User: How does a binder grip a largely helical surface where greasy and aromatic side chains lie among charged ones? The target is a peptidoglycan binding-like domain-containing protein from Cyanophyceae, and the binder is a nanobody.

Target: MSKYFVPLKEGSTGDAVIMIQENLKYLGFYFGSINGVFCQNTKAAVIKFQKHNTIPADGVVGIATRAALVRYFWN

Starting nanobody: QVQLQESGGGLVQPGGSLRLSCAASGFTNEYSIMSWVRQAPGEGREWVSSIFVSDGATYYADSVKGRFTIARDNVKNTLYLLMDSLKSDDTAVYYCARLDLGPGPPKKSWGQGTQVTVSS

This is the structural model for those sequences.
């Protein structure tokens, strides 16, 4: 676990949210704005991704969800 | 124009340790994910570990979890992989890789690789 990690969820903002939105858009799960604001559309996309990858679908981008995103790009 | 150069590979006995380094030249993008990916003889590439530049979050493949540590030195712009408790199954060419995310398709950059051989 990273010392700097903070879970991303509805209400989160910033560059890490931009990265997640870009990831999910490229993968076909997100179709909203890439604005760095974790809104309901971003949450819905996260839930779809989590269900697709058999991760608890809580709409929160924690360690398991980010690891799955990384594995998806490299496999 | 990102250039990635790995070093630190070599021959080691089972149970041994190695530290791989990856010198990155060029601009560091806060949307970048730095990774180690390995390829054993006759096999496909296998993702090993990644670190997110934006917040330093780290992730590991199950096969190396607890044995390998990824780290980045922001000042030197250098990525490391600390490999402990090495097994013969860890024998592979280890590549430093960078994934840049942004508008449009993700961009992947690869180093030339460094050989790690674990042999009794």
């Amino acid at each position: 676990m990273s010392k700097y990690f903070v879970p991303l969820k509805e209400g989160s903002t910033g560059d890490a949210v931009i990265m997640i939105q870009e990831n999910l858009k490229y993968l076909g799960f997100y179709f909203g704005s890439i604005n760095g604001v974790f809104c309901q559309n971003t949450k819905a996309a996260v839930i779809k991704f989590q269900k697709h990858n058999t991760i608890p679908a809580d709409g929160v981008v924690g360690i398991a969800t980010r690891a799955a995103l990384v594995r998806y790009f490299w496999n | 124009q990102v250039q990635l150069q790995e070093s630190g590979g070599g021959l080691v006995q089972p149970g041994g340790s190695l530290r791989l380094s990856c010198a990155a030249s060029g601009f560091t993008n806060e949307y970048s994910i730095m990774s180690w990916v390995r390829q054993a003889p006759g096999e496909g590439r296998e993702w090993v570990s990644s670190i997110f530049v934006s917040d330093g979050a780290t992730y590991y493949a199950d096969s190396v979890k607890g044995r390998f540590t990824i780290a980045r030195d922001n000042v030197k712009n250098t990525l490391y992989l600390l490999m402990d408790s090495l097994k013969s199954d860890d024998t592979a060419v280890y590549y430093c890789a960078r994934l840049d995310l942004g508008p449009g398709p993700p961009k992947k950059s690869w180093g030339q690789g460094t050989q790690v051989t674990v042999s009794s």

Reply: It has to cover nonpolar surface without leaving buried polar groups unpartnered. All structures and binding outcomes here are computed predictions, not measurements. Numbering runs sequentially along each chain, not by an antibody scheme. Each mutant is made from, and compared with, the best design so far, the incumbent.

User: The binder's Phe52, in CDR2, rests against the target's Met19, Arg66 and Val70. Does F52Y compromise recognition?

Reply: No, predicted recognition is about the same, and the starting design stays. Tyrosine keeps those contacts, so its hydroxyl seems to add little.

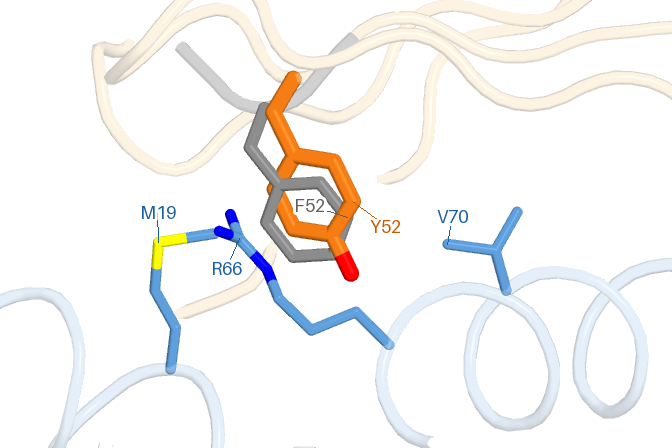
F52Y beside target Met19, Arg66 and Val70, with the old side chain gray, the new one orange and target residues blue. Each close-up shows one of several predicted models, with close polar atoms joined by dashes; the description keeps to bonds found in a majority of the models.

User: Would you expect S32G+T58V+R98Y to help engagement? Ser32 in CDR1 has no steady partner, while Thr58 in CDR2 grazes target Ser2 and Arg98 in CDR3 grazes target Trp74.

Reply: No, predicted engagement seems unaffected, and the incumbent stays. The mutant cannot be placed reliably, so its contacts are unknown.

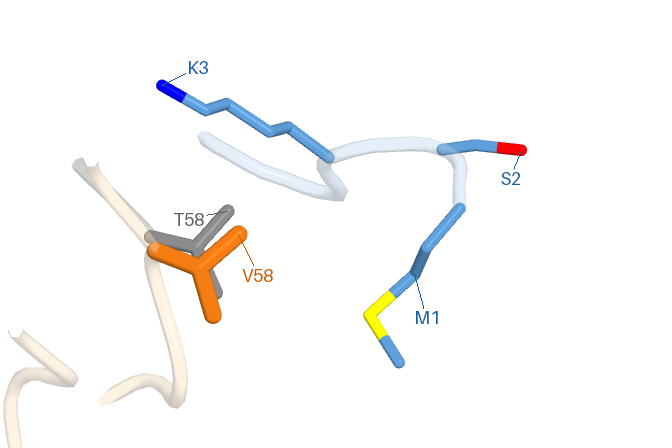
T58V with target Met1, Ser2 and Lys3.

User: Pro106 in CDR3 lies against target Tyr26 and Phe73. Does P106Y weaken the interaction?

Reply: Yes, the modelled interaction weakens, so proline stays. The mutant's pose is uncertain, but tyrosine may be too bulky here.

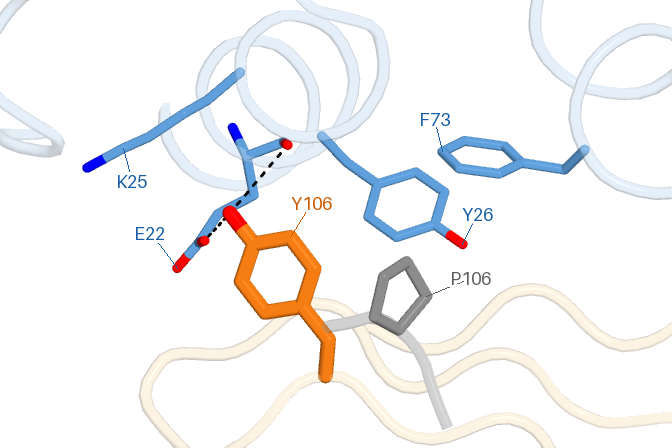
P106Y with target Glu22, Lys25, Tyr26 and Phe73.

User: In CDR2, Ser54 brushes target Met19 and Arg66, and Ala57 brushes target Ser2 and Arg66. Does S32Y+S54N+A57G compromise recognition?

Reply: Yes, predicted recognition suffers, and the mutant is dropped. With no dependable pose, contacts cannot explain why.

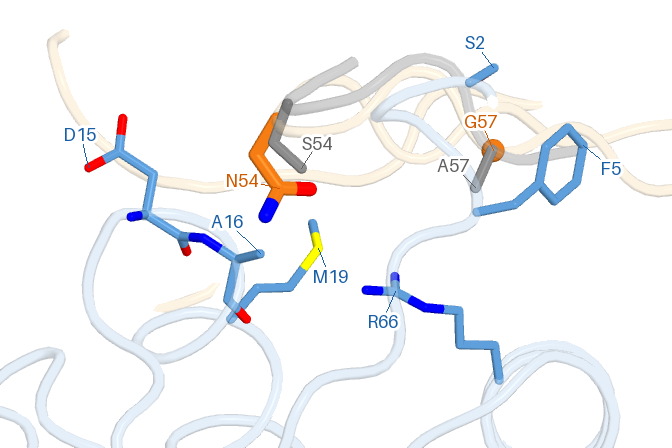
S54N+A57G with target Ser2, Phe5, Asp15, Ala16, Met19 and Arg66.

User: Tyr31 in CDR1 hydrogen-bonds to target Asp15 and touches it, Ile18 and Met19. Leu101 in CDR3 meets target Met19 and Asn23. Should Y31F+S54V+L101F help engagement?

Reply: Yes, it is predicted to help, and this becomes the incumbent. Phe31 keeps the packing without the hydrogen bond, Val54 settles against target Asp15 and Met19, and Phe101 additionally reaches target Glu22, Tyr26 and Phe73. Target Phe73 also trades the binder's Pro106 for Ile33. Broader nonpolar coverage probably helps, though no single mutation can take the credit.

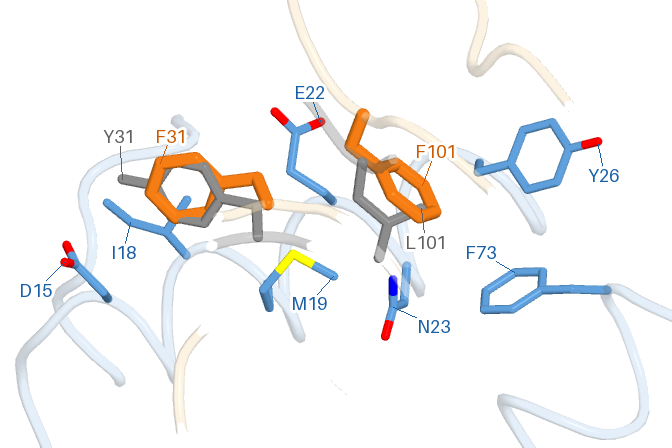
Y31F+L101F with target Asp15, Ile18, Met19, Glu22, Asn23, Tyr26 and Phe73.

User: Glu30 in CDR1 sits near the like-charged target Asp15, while the binder's Phe52 and Phe101 share target Met19. Does E30N+F52Q+F101R weaken the interaction?

Reply: Yes, the predicted interaction is far weaker, and the incumbent stands. No reliable pose emerges, but replacing both rings with polar groups plausibly costs more than easing the repulsion could return.

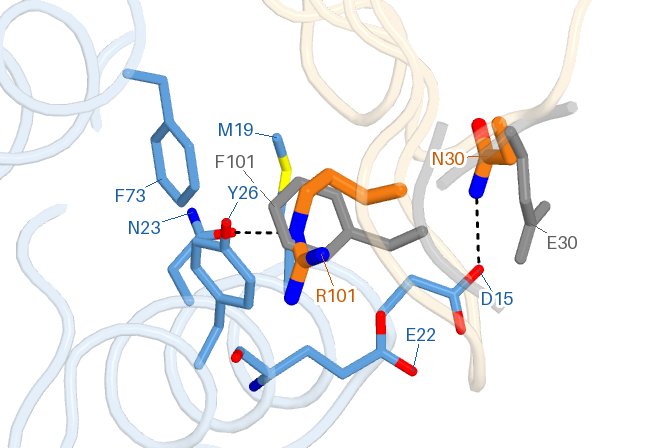
E30N+F101R with target Asp15, Met19, Glu22, Asn23, Tyr26 and Phe73.

User: The binder's Pro106 now rests only on target Tyr26. Does P106L compromise recognition?

Reply: No, predicted recognition improves greatly, and P106L is carried forward. Leucine spans target Tyr26 and Phe73, and the binder's Gly102 backbone gains a hydrogen bond to Tyr26. Among other shifts, the binder's Ile33 moves from target Phe73 to Val70. Leucine may offer more reach than proline without tyrosine's bulk.

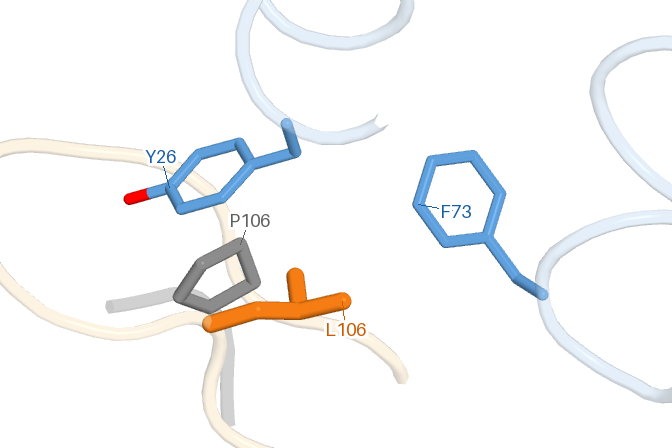
P106L with target Tyr26 and Phe73.

User: The binder's Ser32 now skims target Met19, and Phe101 covers target Met19, Glu22, Asn23, Tyr26 and Phe73. Would you expect S32N+F101H to help?

Reply: No, it is expected to hinder engagement severely, and is discarded. His101 touches target Glu22 and hydrogen-bonds to Asn23 but leaves the rest, while Asn32 finds no steady partner. The binder's Phe31 and Ile33 also lose Met19. Lost hydrophobic coverage is the likely cost, though neither mutation is isolated.

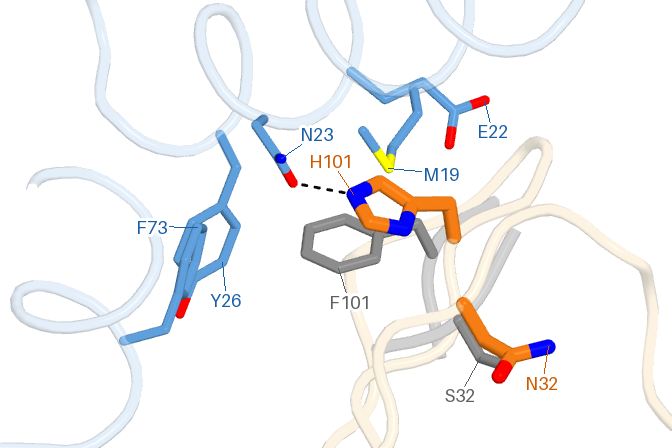
S32N+F101H with target Met19, Glu22, Asn23, Tyr26 and Phe73.

User: Ser35 in CDR1 touches and hydrogen-bonds to target Trp74, and the Gly102 backbone in CDR3 bonds to target Tyr26. Does S35N+G102V weaken the interaction?

Reply: Yes, the computed interaction weakens sharply, so neither is kept. Asn35 preserves the Trp74 contacts, but the binder's Val102 and Gly104 lose their bonds to Tyr26, and Ile33 leaves target Met19 and Val70. Valine may disfavor a turn that glycine allows, although Asn35 could contribute.

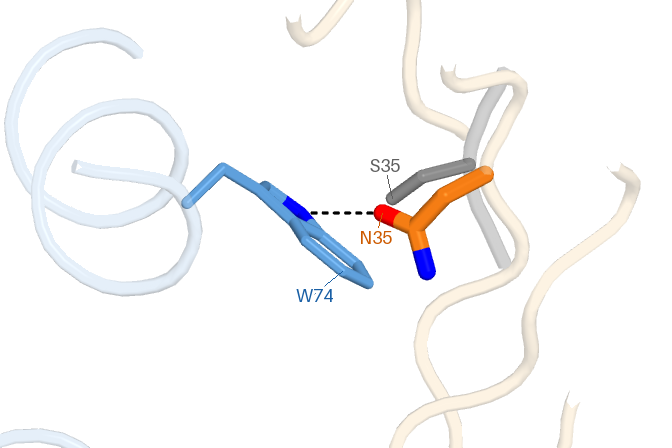
S35N with target Trp74.

User: The binder's Phe31 covers target Asp15, Ile18 and Met19, while Pro103 in CDR3 just reaches target Tyr26. Does F31I+P103Y compromise recognition?

Reply: Yes, predicted recognition is badly compromised, and the incumbent holds. Ile31 loses Ile18, Tyr103 only skims target Ile18, Glu22 and Ile34, and the binder's Ile33 leaves target Met19 and Val70. A new backbone bond from Gly102 to target Glu22 apparently cannot offset the thinner packing.

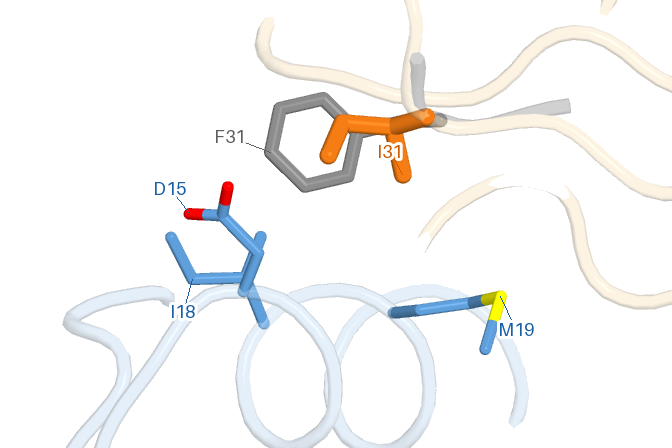
F31I with target Asp15, Ile18 and Met19.

User: The binder's Leu106 bridges target Tyr26 and Phe73. Should L106V help engagement?

Reply: No, it is predicted to hinder it, so leucine stays. Valine keeps only Tyr26, and the binder's Gly102 and Gly104 lose their backbone bonds to that residue. Valine and proline seem too short here, and tyrosine too large.

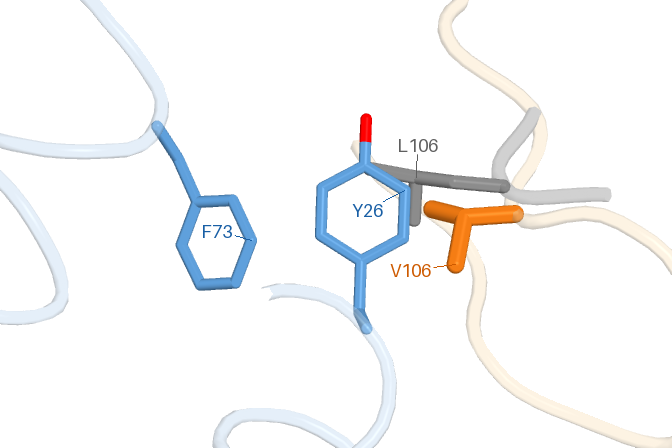
L106V with target Tyr26 and Phe73.

User: Does G102S, at the CDR3 glycine bonded to target Tyr26, weaken the interaction?

Reply: Yes, the modelled interaction is much weaker, and glycine stays. Serine hydrogen-bonds to target Glu22, but Tyr26 loses its backbone bonds from binder positions 102 and 104 and its contact with Phe101. As with valine, a side chain here probably distorts the loop.

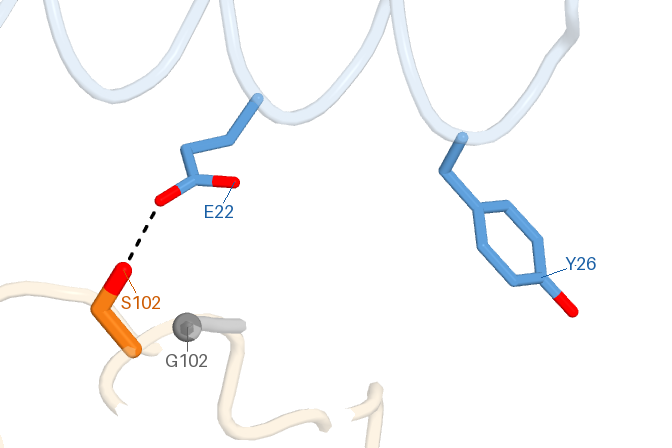
G102S with target Glu22 and Tyr26.

User: Leu99 in CDR3 nestles against target Phe73 and Trp74. Does L99I compromise recognition?

Reply: Yes, predicted recognition falls steeply, so leucine remains. Isoleucine keeps both partners, and only the contact between binder Ile33 and target Val70 disappears. That hardly explains so large a drop, though branching nearer the backbone may fit poorly.

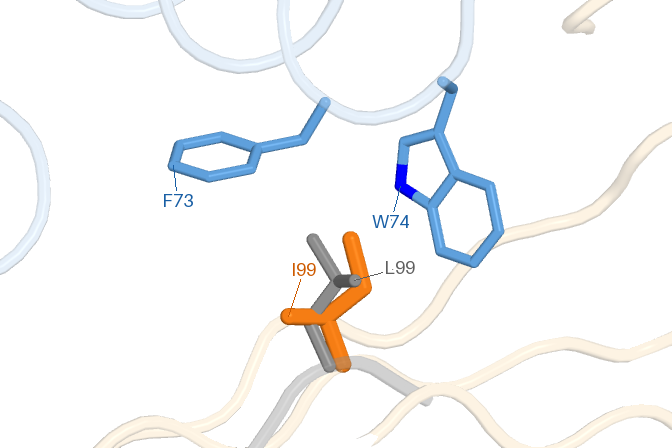
L99I with target Phe73 and Trp74.

User: Pro103 and Pro105 in CDR3 each lightly touch target Tyr26. Would you expect P103G+P105R to help engagement?

Reply: Yes, it is predicted to help, making this the incumbent. The Gly103 and Gly104 backbones now hydrogen-bond to target Glu22, replacing the loop's bonds to Tyr26, and Ile33 shifts from target Val70 to Phe73. Arg105 only grazes Glu22 and Tyr26. Removing prolines frees backbone NH groups, and arginine may complement the nearby acid, but the contributions cannot be separated.

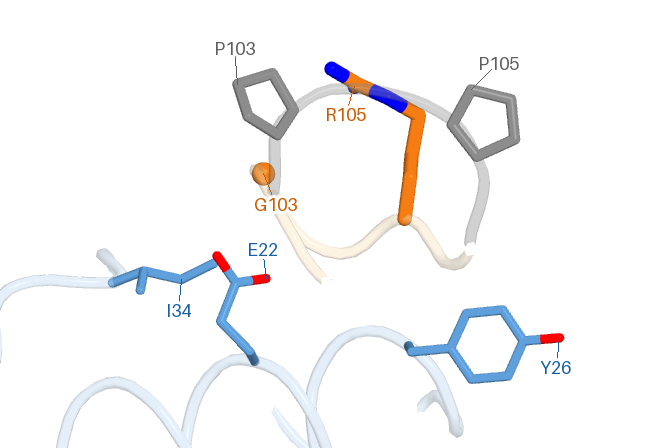
P103G+P105R with target Glu22, Tyr26 and Ile34.

User: In CDR2, Phe52 retains its original partners, Val54 covers target Asp15, Ala16 and Met19, and Ala57 skims target Lys3, Phe5 and Arg66. Does F52Y+V54L+A57S weaken the interaction?

Reply: Yes, the predicted interaction weakens, and the incumbent stays. Tyr52 adds a hydrogen bond to target Asn23 and Ser57 remains marginal, but Leu54 loses Met19 and the binder's Ser50 loses target Val70. Since F52Y alone is neutral in the starting design, suspicion leans toward the other mutations.

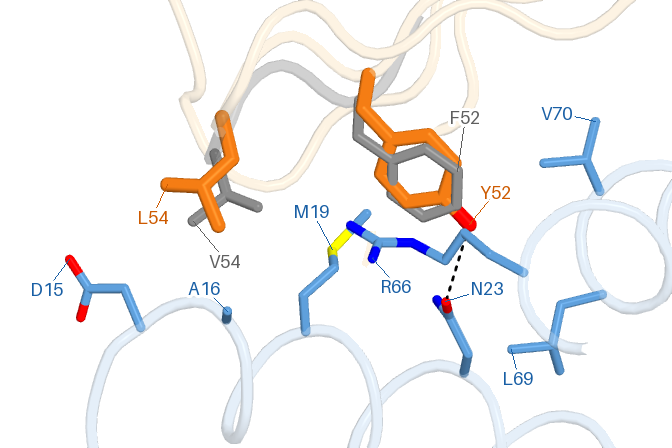
F52Y+V54L with target Asp15, Ala16, Met19, Asn23, Arg66, Leu69 and Val70.

User: The binder's Phe31, Phe52 and Val54 all meet target Met19. Does F31L+F52Y+V54I compromise recognition?

Reply: Yes, computed recognition is far poorer, and none is kept. Tyr52 again bonds to target Asn23, but Leu31 loses target Asp15, and Ile54 loses target Ala16 and Met19. This patch appears to need the shape of a side chain as well as its greasiness.

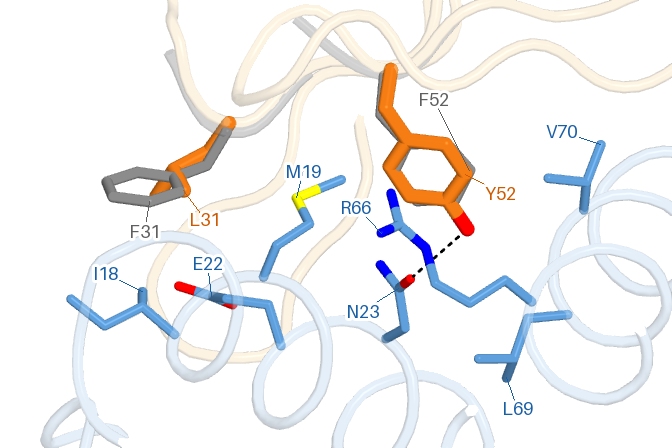
F31L+F52Y with target Ile18, Met19, Glu22, Asn23, Arg66, Leu69 and Val70.

User: Asp55 in CDR2 forms a salt bridge with target Arg66. Should D55Q help engagement?

Reply: No, it is expected to hinder it greatly, so aspartate stays. Glutamine offers Arg66 only a hydrogen bond, and the binder's Glu30, Trp47 and Val54 lose their packing against target Asp15, Arg71 and Met19, respectively. The charge pair probably anchors CDR2.

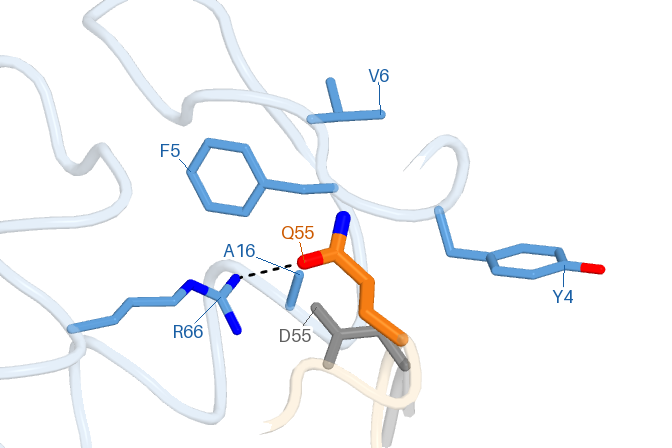
D55Q with target Tyr4, Phe5, Val6, Ala16 and Arg66.

User: Which design comes out best?

Reply: The one carrying Y31F+S54V+L101F+P103G+P105R+P106L. It is predicted to bind far better than the starting nanobody, with a confidently modelled interface.

Its sequence: QVQLQESGGGLVQPGGSLRLSCAASGFTNEFSIMSWVRQAPGEGREWVSSIFVVDGATYYADSVKGRFTIARDNVKNTLYLLMDSLKSDDTAVYYCARLDFGGGRLKKSWGQGTQVTVSS

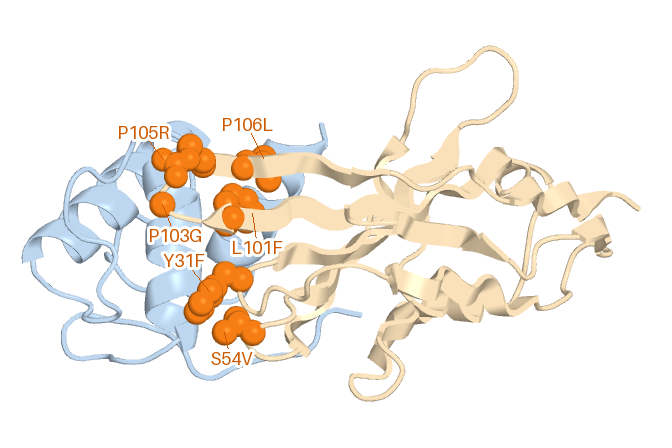
The whole final complex, with the target pale blue, the binder pale orange and side chains that differ from the start as orange spheres.

User: What does this target want from a binder?

Reply: The predictions favor closely fitted nonpolar side chains. The binder's Phe31, Phe52, Val54 and Phe101 surround target Met19, with Phe101 extending to Tyr26 and Phe73. Leucine is preferred at binder position 106, against Tyr26, and at 99, against Phe73 and Trp74. Target Trp74 also lies among the binder's Ser35, Val37, Trp47, Ala97 and Trp110, whose individual contributions are untested.

For polar contacts, the predictions favor an acid at binder position 55 facing target Arg66, and a glycine-rich CDR3 that keeps Gly102 and offers its backbone to target Glu22.

They disfavor a side chain at binder position 102, isoleucine at 99, valine or tyrosine at 106, and glutamine at 55. Polar residues at 101, aliphatic ones at 31 and anything larger than valine at 54 also fare poorly, though these appear only in combinations. A new hydrogen bond seems a poor trade for lost packing on this surface.